Side-chain chemistry at an antibody interface with a bacterial plasmid stabilization protein

The largely helical site on this bacterial plasmid stabilization protein posed a mixed chemical problem. Lysines and arginines lay among leucines and phenylalanines, so a binder had to cover nonpolar surface while leaving the charged groups with water or suitable partners.

The target sequence was: MKIQFVAKFSKDLRKIKDQKLLSEIKTVVNECKLAQTLDDVKNLKKIKGYQGFYRIKIGDYRIGVAIINDELIFSRFLHRREIYRFFP

The starting antibody Fv was: VH: EVQLVESGGGLVKPGGSLRLSCAASGFTDIVGEDHWVRQTPEKRLEWVATIFRLLDYTYFPDSVKGRFTISRDNAKNSLYLQMNSLRAEDTAVYYCARETWSSTAGFVFGMQVWGQGTTVTVSS VL: DIVMTQTPLSLSVTPGQPASISCKSSQRLLDRDGDNYLNWYLQKPGQSPQLLIYYASNRASGVPDRFSGSGSGTDFTLKISRVEAEDVGVYYCMQDYTNLHTFGGGTKVEIK

Modelled complex:
Amino acid sequence: MKIQFVAKFSKDLRKIKDQKLLSEIKTVVNECKLAQTLDDVKNLKKIKGYQGFYRIKIGDYRIGVAIINDELIFSRFLHRREIYRFFP
Amino acid sequence: EVQLVESGGGLVKPGGSLRLSCAASGFTDIVGEDHWVRQTPEKRLEWVATIFRLLDYTYFPDSVKGRFTISRDNAKNSLYLQMNSLRAEDTAVYYCARETWSSTAGFVFGMQVWGQGTTVTVSS
Amino acid sequence: DIVMTQTPLSLSVTPGQPASISCKSSQRLLDRDGDNYLNWYLQKPGQSPQLLIYYASNRASGVPDRFSGSGSGTDFTLKISRVEAEDVGVYYCMQDYTNLHTFGGGTKVEIK
């Protein structure tokens, strides 16, 4: 699938020191690039009450993703305790 | 200590191509960003390319988009700027710059390490 | 593109006196998390640029405490409490709010 990154996603990643977590993020992004449909994306769930907004689970963290024109827009990377306050 | 050294600048005719190299020495964080910034003869600073090291995503201003590409070679610890369809307004000193997002004192943001620059002159 | 406007274009300062440089952006650089994505760089004569201030007010490593940044949103200021001879050069602001970074036009600081 075609993917894009908003500036805030990159800024969220600036604060991560955990090399294993960074490697997992890279793996998930690459899997999303290769996915043909949303059903191919592991650990993806819709966000209740918001059409076109999803999250991808990585351990205790969440990637906030929007779908616009069949493109995945990577929007946030936050801890599970924070993601639902700031995303969407 | 990280050091950056640019090379590959020179004189080129309009419409020509040139490839700049930036050799890095020292430690490289996997998550940060590498940039190319140019300084015009009028001493204006212009950002021209970024690559996000972790995800290999690239960004360009409209003035160079489609003409310039940025790439990395992890084995050589090197950054490249491929410049095609060069114009007189591309004449500048080209710096590579590194943004490292971590330090011993916590997080620091911005372009912390700069090379000495390499001069590109586009002239008939 | 976000336009960054610096004033003044040049400053002549007596050693030991304060200096102040303004940077204004064409749109807000403050995000929902309270960060102002504005950085300051100094280019001394014959040298490459060096980072002074990141995110409006944070001094980079090794930068003397006579340098301070302030402001929010669209209006930002760099202050030098007592200008020294080594502070001569061109000061640039840069927005880091979007992935399409833009610099101000620069402010030249000279000693009278």
């Amino acid at each position: 699938m075609k993917i894009q990154f908003v500036a805030k996603f990159s800024k969220d990643l600036r604060k991560i020191k955990d090399q294993k977590l960074l490697s997992e993020i890279k793996t998930v992004v690459n899997e999303c690039k290769l996915a043909q449909t949303l059903d191919d994306v592991k650990n993806l769930k819709k966000i209740k009450g918001y059409q076109g907004f999803y999250r991808i689970k990585i351990g205790d963290y969440r990637i906030g993703v929007a779908i616009i024109n069949d493109e995945l827009i990577f929007s946030r990377f936050l801890h599970r305790r924070e993601i639902y306050r700031f995303f969407p | 200590e990280v050091q950056l050294v640019e090379s590959g600048g020179g004189l080129v005719k309009p419409g020509g191509s040139l490839r700049l190299s930036c050799a890095a020495s020292g430690f490289t964080d996997i998550v940060g960003e590498d940039h190319w910034v140019r300084q015009t003869p009028e001493k204006r600073l212009e950002w021209v390319a970024t690559i996000f090291r972790l995800l290999d995503y690239t960004y360009f201003p409209d003035s160079v988009k489609g003409r310039f590409t940025i790439s990395r070679d992890n084995a050589k610890n090197s950054l490249y700027l491929q410049m095609n369809s060069l114009r007189a307004e591309d004449t500048a000193v080209y710096y590579c710059a590194r943004e490292t997002w971590s330090s011993t004192a916590g997080f620091v943001f911005g372009m912390q390490v700069w090379g000495q620059g390499t001069t590109v002159t586009v002239s008939s | 593109d976000i336009v960054m406007t610096q004033t003044p274009l040049s400053l002549s300062v007596t050693p030991g006196q304060p200096a102040s440089i303004s940077c204004k952006s064409s749109q807000r650089l403050l995000d929902r998390d309270g960060d102002n994505y504005l950085n300051w760089y100094l280019q001394k004569p014959g040298q490459s640029p060096q980072l002074l201030i990141y995110y409006a007010s944070n001094r980079a490593s090794g930068v003397p405490d006579r340098f301070s940044g302030s402001g929010s949103g669209t209006d930002f200021t760099l202050k030098i409490s007592r200008v020294e001879a080594e502070d001569v050069g061109v000061y640039y602001c840069m927005q880091d709010y979007t992935n399409l970074h833009t610099f101000g036009g620069g402010t030249k600081v000279e000693i009278k």

All structures and effects on binding described here were inferred by computation, and none was observed experimentally. H: and L: mark the binder's heavy and light chains, each numbered sequentially, and unprefixed residues belong to the target. Each step changed the best design so far, called the reference, and was compared with it.

The first step, L:Tyr37Phe, removed the hydroxyl from a CDR-L1 ring that rested against Lys11. The variant showed essentially unchanged predicted binding and was not kept. Phenylalanine preserved the contact, suggesting that the hydroxyl contributed little.

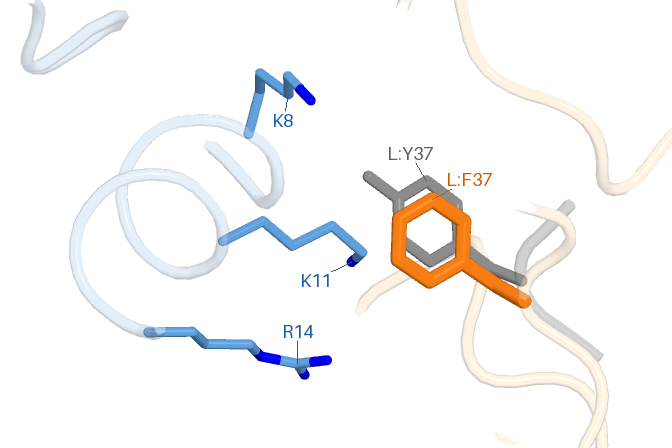
L:Tyr37Phe is shown with the old side chain in gray, the new one in orange, and target Lys8, Lys11 and Arg14 in blue. Throughout, dashed lines are the polar contacts of just the one model drawn; the description keeps to bonds found in a majority of the models.

In CDR-H2, H:Tyr57Ser replaced a ring that lay against Phe5. The calculations suggested better binding, and this variant became the reference. Serine still touched Phe5, although H:Leu55 lost Lys26 and H:Trp101 lost Leu13. A small polar group may have fitted more easily here, but the contacts alone did not explain the gain.

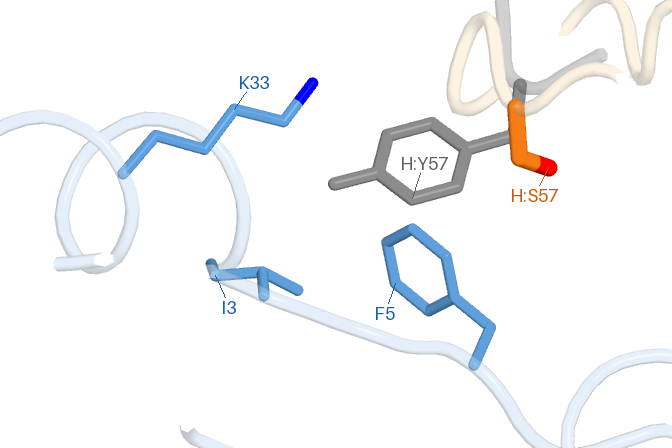
H:Tyr57Ser is shown with target Ile3, Phe5 and Lys33.

H:Phe107Asp put an acid in CDR-H3 where the ring had met Lys15 and Lys17. In silico, affinity was about the same, and the reference stood. Aspartate only grazed Lys17, and the salt bridges from H:Glu33 to Arg14 and L:Asp35 to Lys15 disappeared. General attraction to the basic surface may have offset these losses.

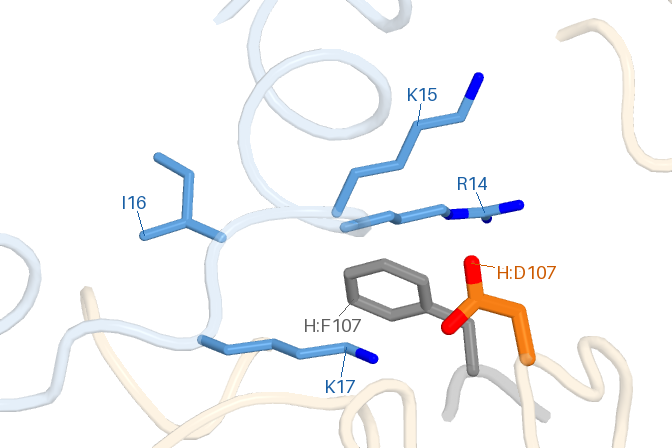
H:Phe107Asp is shown with target Arg14, Lys15, Ile16 and Lys17.

H:Ser57Val exchanged the serine beside Phe5 for a branched, nonpolar residue. As modelled, the mutant looked like a setback, so serine stayed. Valine also touched Phe5, and contacts were even added elsewhere. Since serine had outperformed both tyrosine and valine, smallness or polarity probably mattered more here than hydrophobic surface.

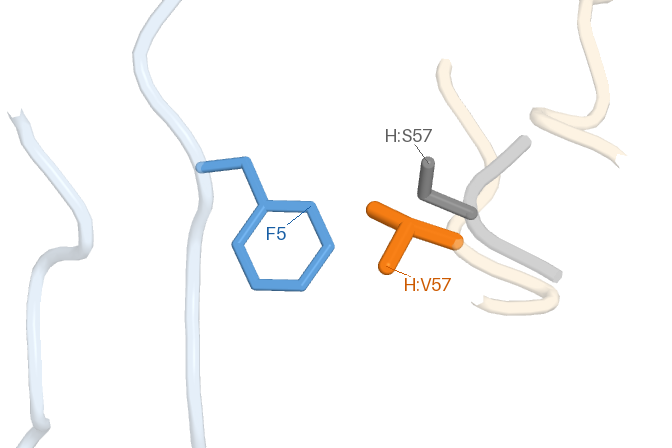
H:Ser57Val is shown with target Phe5.

L:Tyr37Ile replaced the ring against Lys11 with a branched aliphatic group. The variant was predicted to associate far less readily than the reference. Isoleucine left Lys11 and scarcely reached Arg14, while L:Asp31 and L:Asp33 lost their salt bridges to Lys8. Despite new contacts elsewhere, its shape apparently supported CDR-L1 less well than a flat ring.

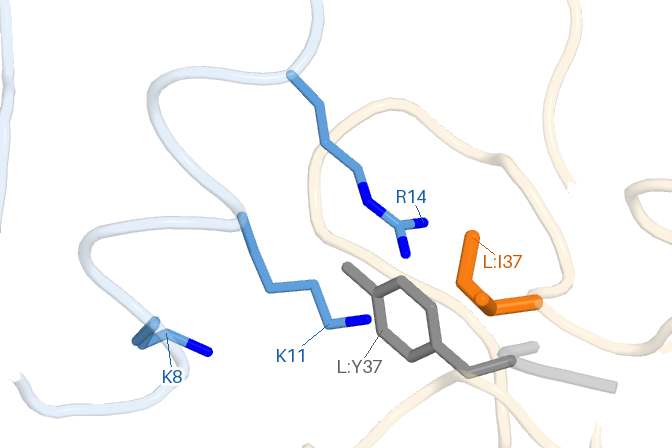
L:Tyr37Ile is shown with target Lys8, Lys11 and Arg14.

L:Tyr37Trp enlarged the same ring beside Lys11. After this change, the binder was expected to bind much more loosely. Tryptophan touched both Lys11 and Arg14, but the L:Asp33 salt bridge to Lys8 and the L:Tyr55 hydrogen bond to Arg14 were lost. The extra bulk probably disturbed these neighbouring polar pairs.

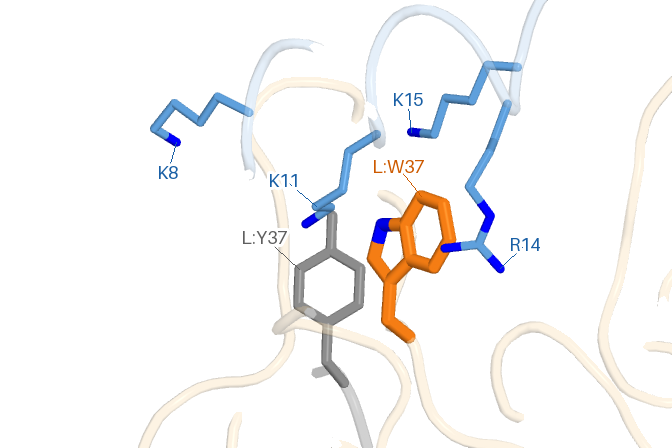
L:Tyr37Trp is shown with target Lys8, Lys11, Arg14 and Lys15.

L:Tyr37Gly removed the side chain against Lys11 altogether. The variant showed reduced predicted binding and was set aside. Glycine made only marginal contact with Lys11, but the surrounding salt bridges survived, which may explain why an empty space cost less than isoleucine or tryptophan.

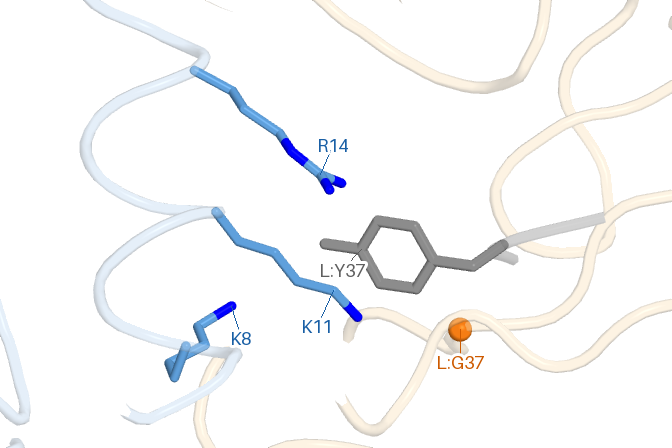
L:Tyr37Gly is shown with target Lys8, Lys11 and Arg14.

H:Leu55Asp introduced a charge at a CDR-H2 position that contacted Phe5, Phe9 and Val29. The calculations suggested poorer binding, and leucine was retained. Aspartate kept Phe5 and formed a salt bridge with Lys33, but lost Phe9 and Val29, while nearby contacts with Leu13 and Leu22 lapsed. The ion pair apparently could not repay the lost hydrophobic packing.

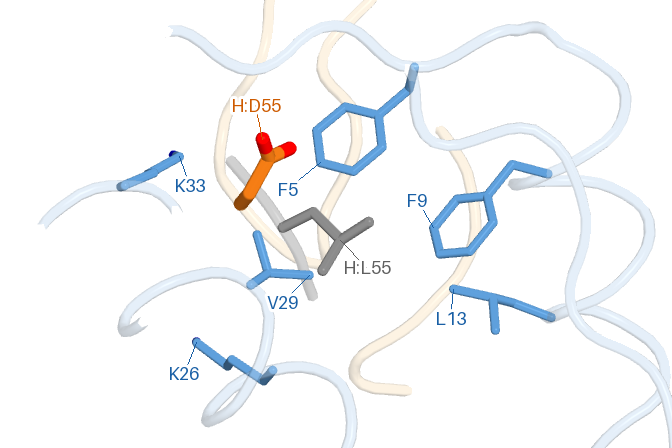
H:Leu55Asp is shown with target Phe5, Phe9, Val29 and Lys33.

H:Asp29Ser removed a CDR-H1 charge that had no persistent contact with the target. In silico, affinity was essentially unaltered, and the reference remained. Serine likewise found no steady partner, so the position probably lay outside the working interface.

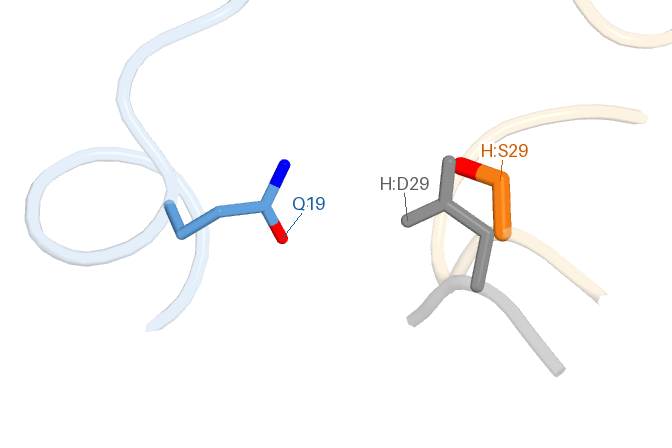
H:Asp29Ser is shown with target Gln19.

L:Tyr37Asp placed a carboxylate where the ring had met Lys11. In the predictions, the mutant looked like a large loss. Aspartate formed a salt bridge with Lys11, but the ring's packing was gone, as was the L:Tyr55 hydrogen bond to Arg14. Together, the variants here implied that a six-membered aromatic ring mattered more than complementary charge.

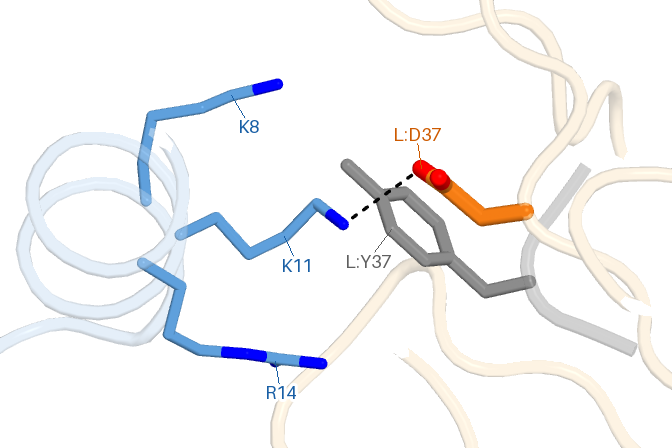
L:Tyr37Asp is shown with target Lys8, Lys11 and Arg14.

H:Phe52Asp placed a carboxylate in CDR-H2 where the ring had met Ser10 and Leu13. The variant was predicted to associate far more readily and became the reference, with H:Ser57 carried along. Aspartate itself only brushed Ser10 and Arg14. Around it, H:Leu55 shifted from Val29 to Leu13, H:Glu33 packed against Arg14, and H:Asp56 gained a salt bridge to Lys26, although CDR-H3 gave up some packing. Removing the ring may have let the loop settle, with the added charge suiting the basic surroundings.

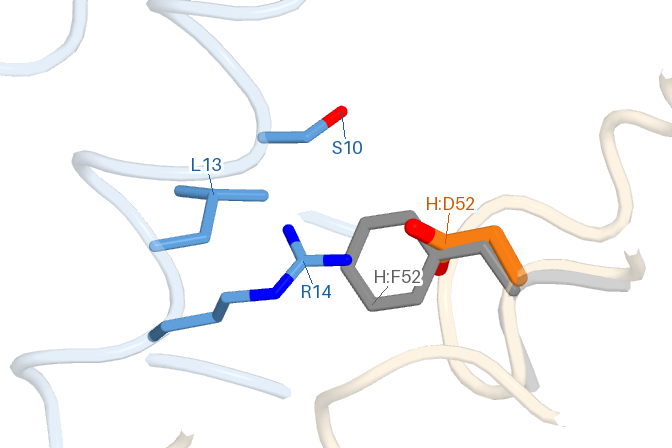
H:Phe52Asp is shown with target Ser10, Leu13 and Arg14.

H:Val108Asp altered a CDR-H3 residue that lay against Arg14 and shared a backbone-to-backbone hydrogen bond with it. After this change, the binder was expected to bind more loosely, so valine stayed. Aspartate held no steady target contact, although its neighbours gained some. The carboxylate may have favored water and drawn the backbone away.

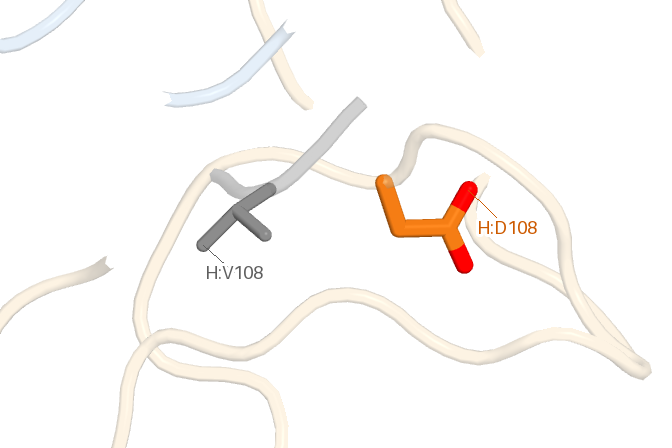
H:Val108Asp is shown with the old binder laid onto the new pose and no target residue near enough to be drawn.

H:Trp101Tyr substituted a smaller aromatic group for a CDR-H3 indole touching Lys17. The variant showed similar computed binding and was not adopted. Tyrosine kept that contact and added a hydrogen bond to Lys17, while H:Ile30 lost Gln19. Either ring seemed adequate, perhaps because the new bond merely replaced one to water.

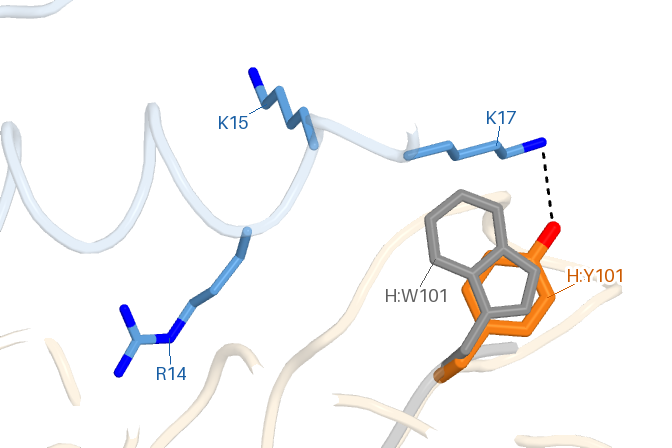
H:Trp101Tyr is shown with target Arg14, Lys15 and Lys17.

H:Val108Leu lengthened the nonpolar side chain against Arg14. The calculations suggested unchanged binding, and the reference stood. Leucine preserved both the packing and the backbone hydrogen bond. Set beside the aspartate result, this suggested that nonpolar character mattered more than exact size.

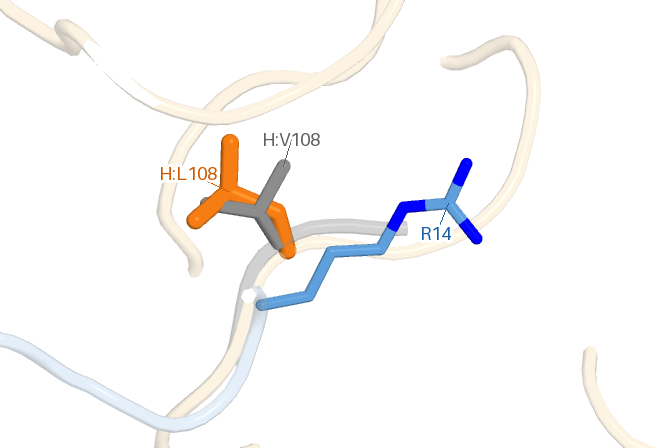
H:Val108Leu is shown with target Arg14.

L:Arg32Gln shortened and neutralized a CDR-L1 residue that touched Phe86 and hydrogen-bonded to the backbones of Arg85, Phe86 and Pro88. In silico, affinity stayed about level, and the change was not kept. Glutamine only skimmed Arg76 and Phe86. The lost bonds may have been worth little, or were balanced by reduced repulsion from the basic target.

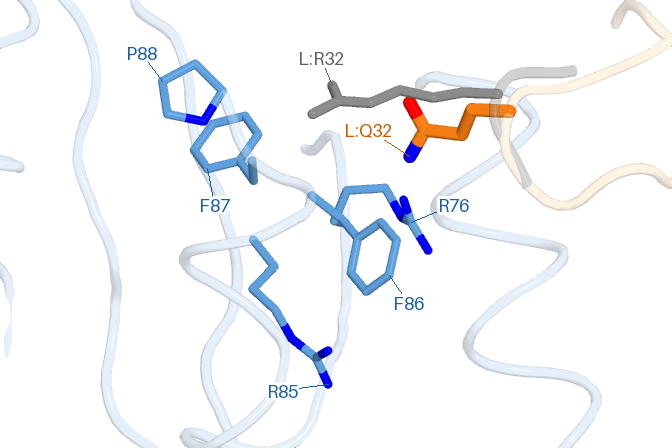
L:Arg32Gln is shown with target Arg76, Arg85, Phe86 and Pro88.

H:Leu55Lys put a positive charge where leucine now contacted Phe5, Phe9 and Leu13 and bonded through its backbone to Lys33. As modelled, the mutant looked like a major setback. Lysine kept all but Leu13 and added a hydrogen bond to Ser10, but H:Asp56 lost its salt bridge to Lys26. Both charges had thus fared worse than leucine, probably because this patch favored an uncharged hydrophobic partner.

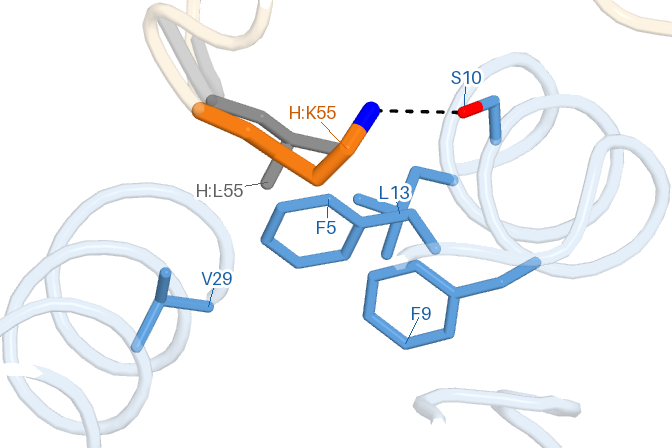
H:Leu55Lys is shown with target Phe5, Phe9, Ser10 and Leu13.

The best design overall combined H:Tyr57Ser and H:Phe52Asp. It had a confidently modelled interface and was predicted to bind far better than the starting antibody.

Its sequence was: VH: EVQLVESGGGLVKPGGSLRLSCAASGFTDIVGEDHWVRQTPEKRLEWVATIDRLLDSTYFPDSVKGRFTISRDNAKNSLYLQMNSLRAEDTAVYYCARETWSSTAGFVFGMQVWGQGTTVTVSS VL: DIVMTQTPLSLSVTPGQPASISCKSSQRLLDRDGDNYLNWYLQKPGQSPQLLIYYASNRASGVPDRFSGSGSGTDFTLKISRVEAEDVGVYYCMQDYTNLHTFGGGTKVEIK

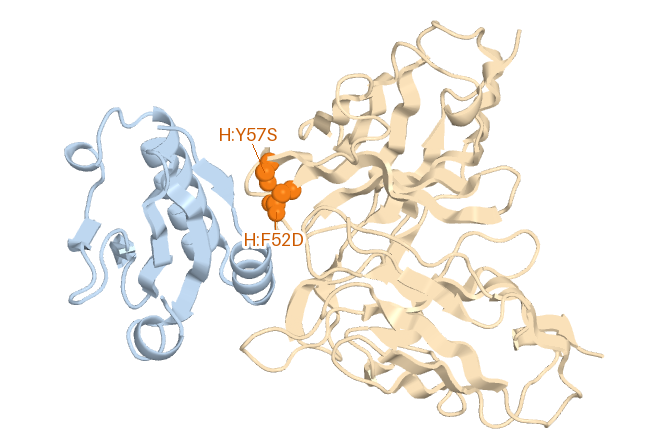
The whole final complex is shown with the target in pale blue, the binder in pale orange, and the side chains changed by H:Phe52Asp and H:Tyr57Ser as orange spheres.

The predictions favored three packing positions: leucine at H:55 against Phe5, Phe9 and Leu13, tyrosine or phenylalanine at L:37 against Lys11, and valine or leucine at H:108 against Arg14. Beside these, they favored small polar residues, with aspartate at H:52 and serine at H:57. Acidic residues completed the modelled interface, although none of the following was tested: H:Glu33 and H:Glu99 paired with Arg14, H:Asp56 with Lys26, and L:Asp31, L:Asp33 and L:Asp35 with Lys8. H:29, H:101, H:107 and L:32 tolerated the changes tried. The predictions disfavored charge at H:55, aspartate at H:108, the larger residues tried at H:52 and H:57, and loss or enlargement of the L:37 ring. Even on this basic surface, they preferred well-fitted packing at H:55 and L:37 to a new salt bridge.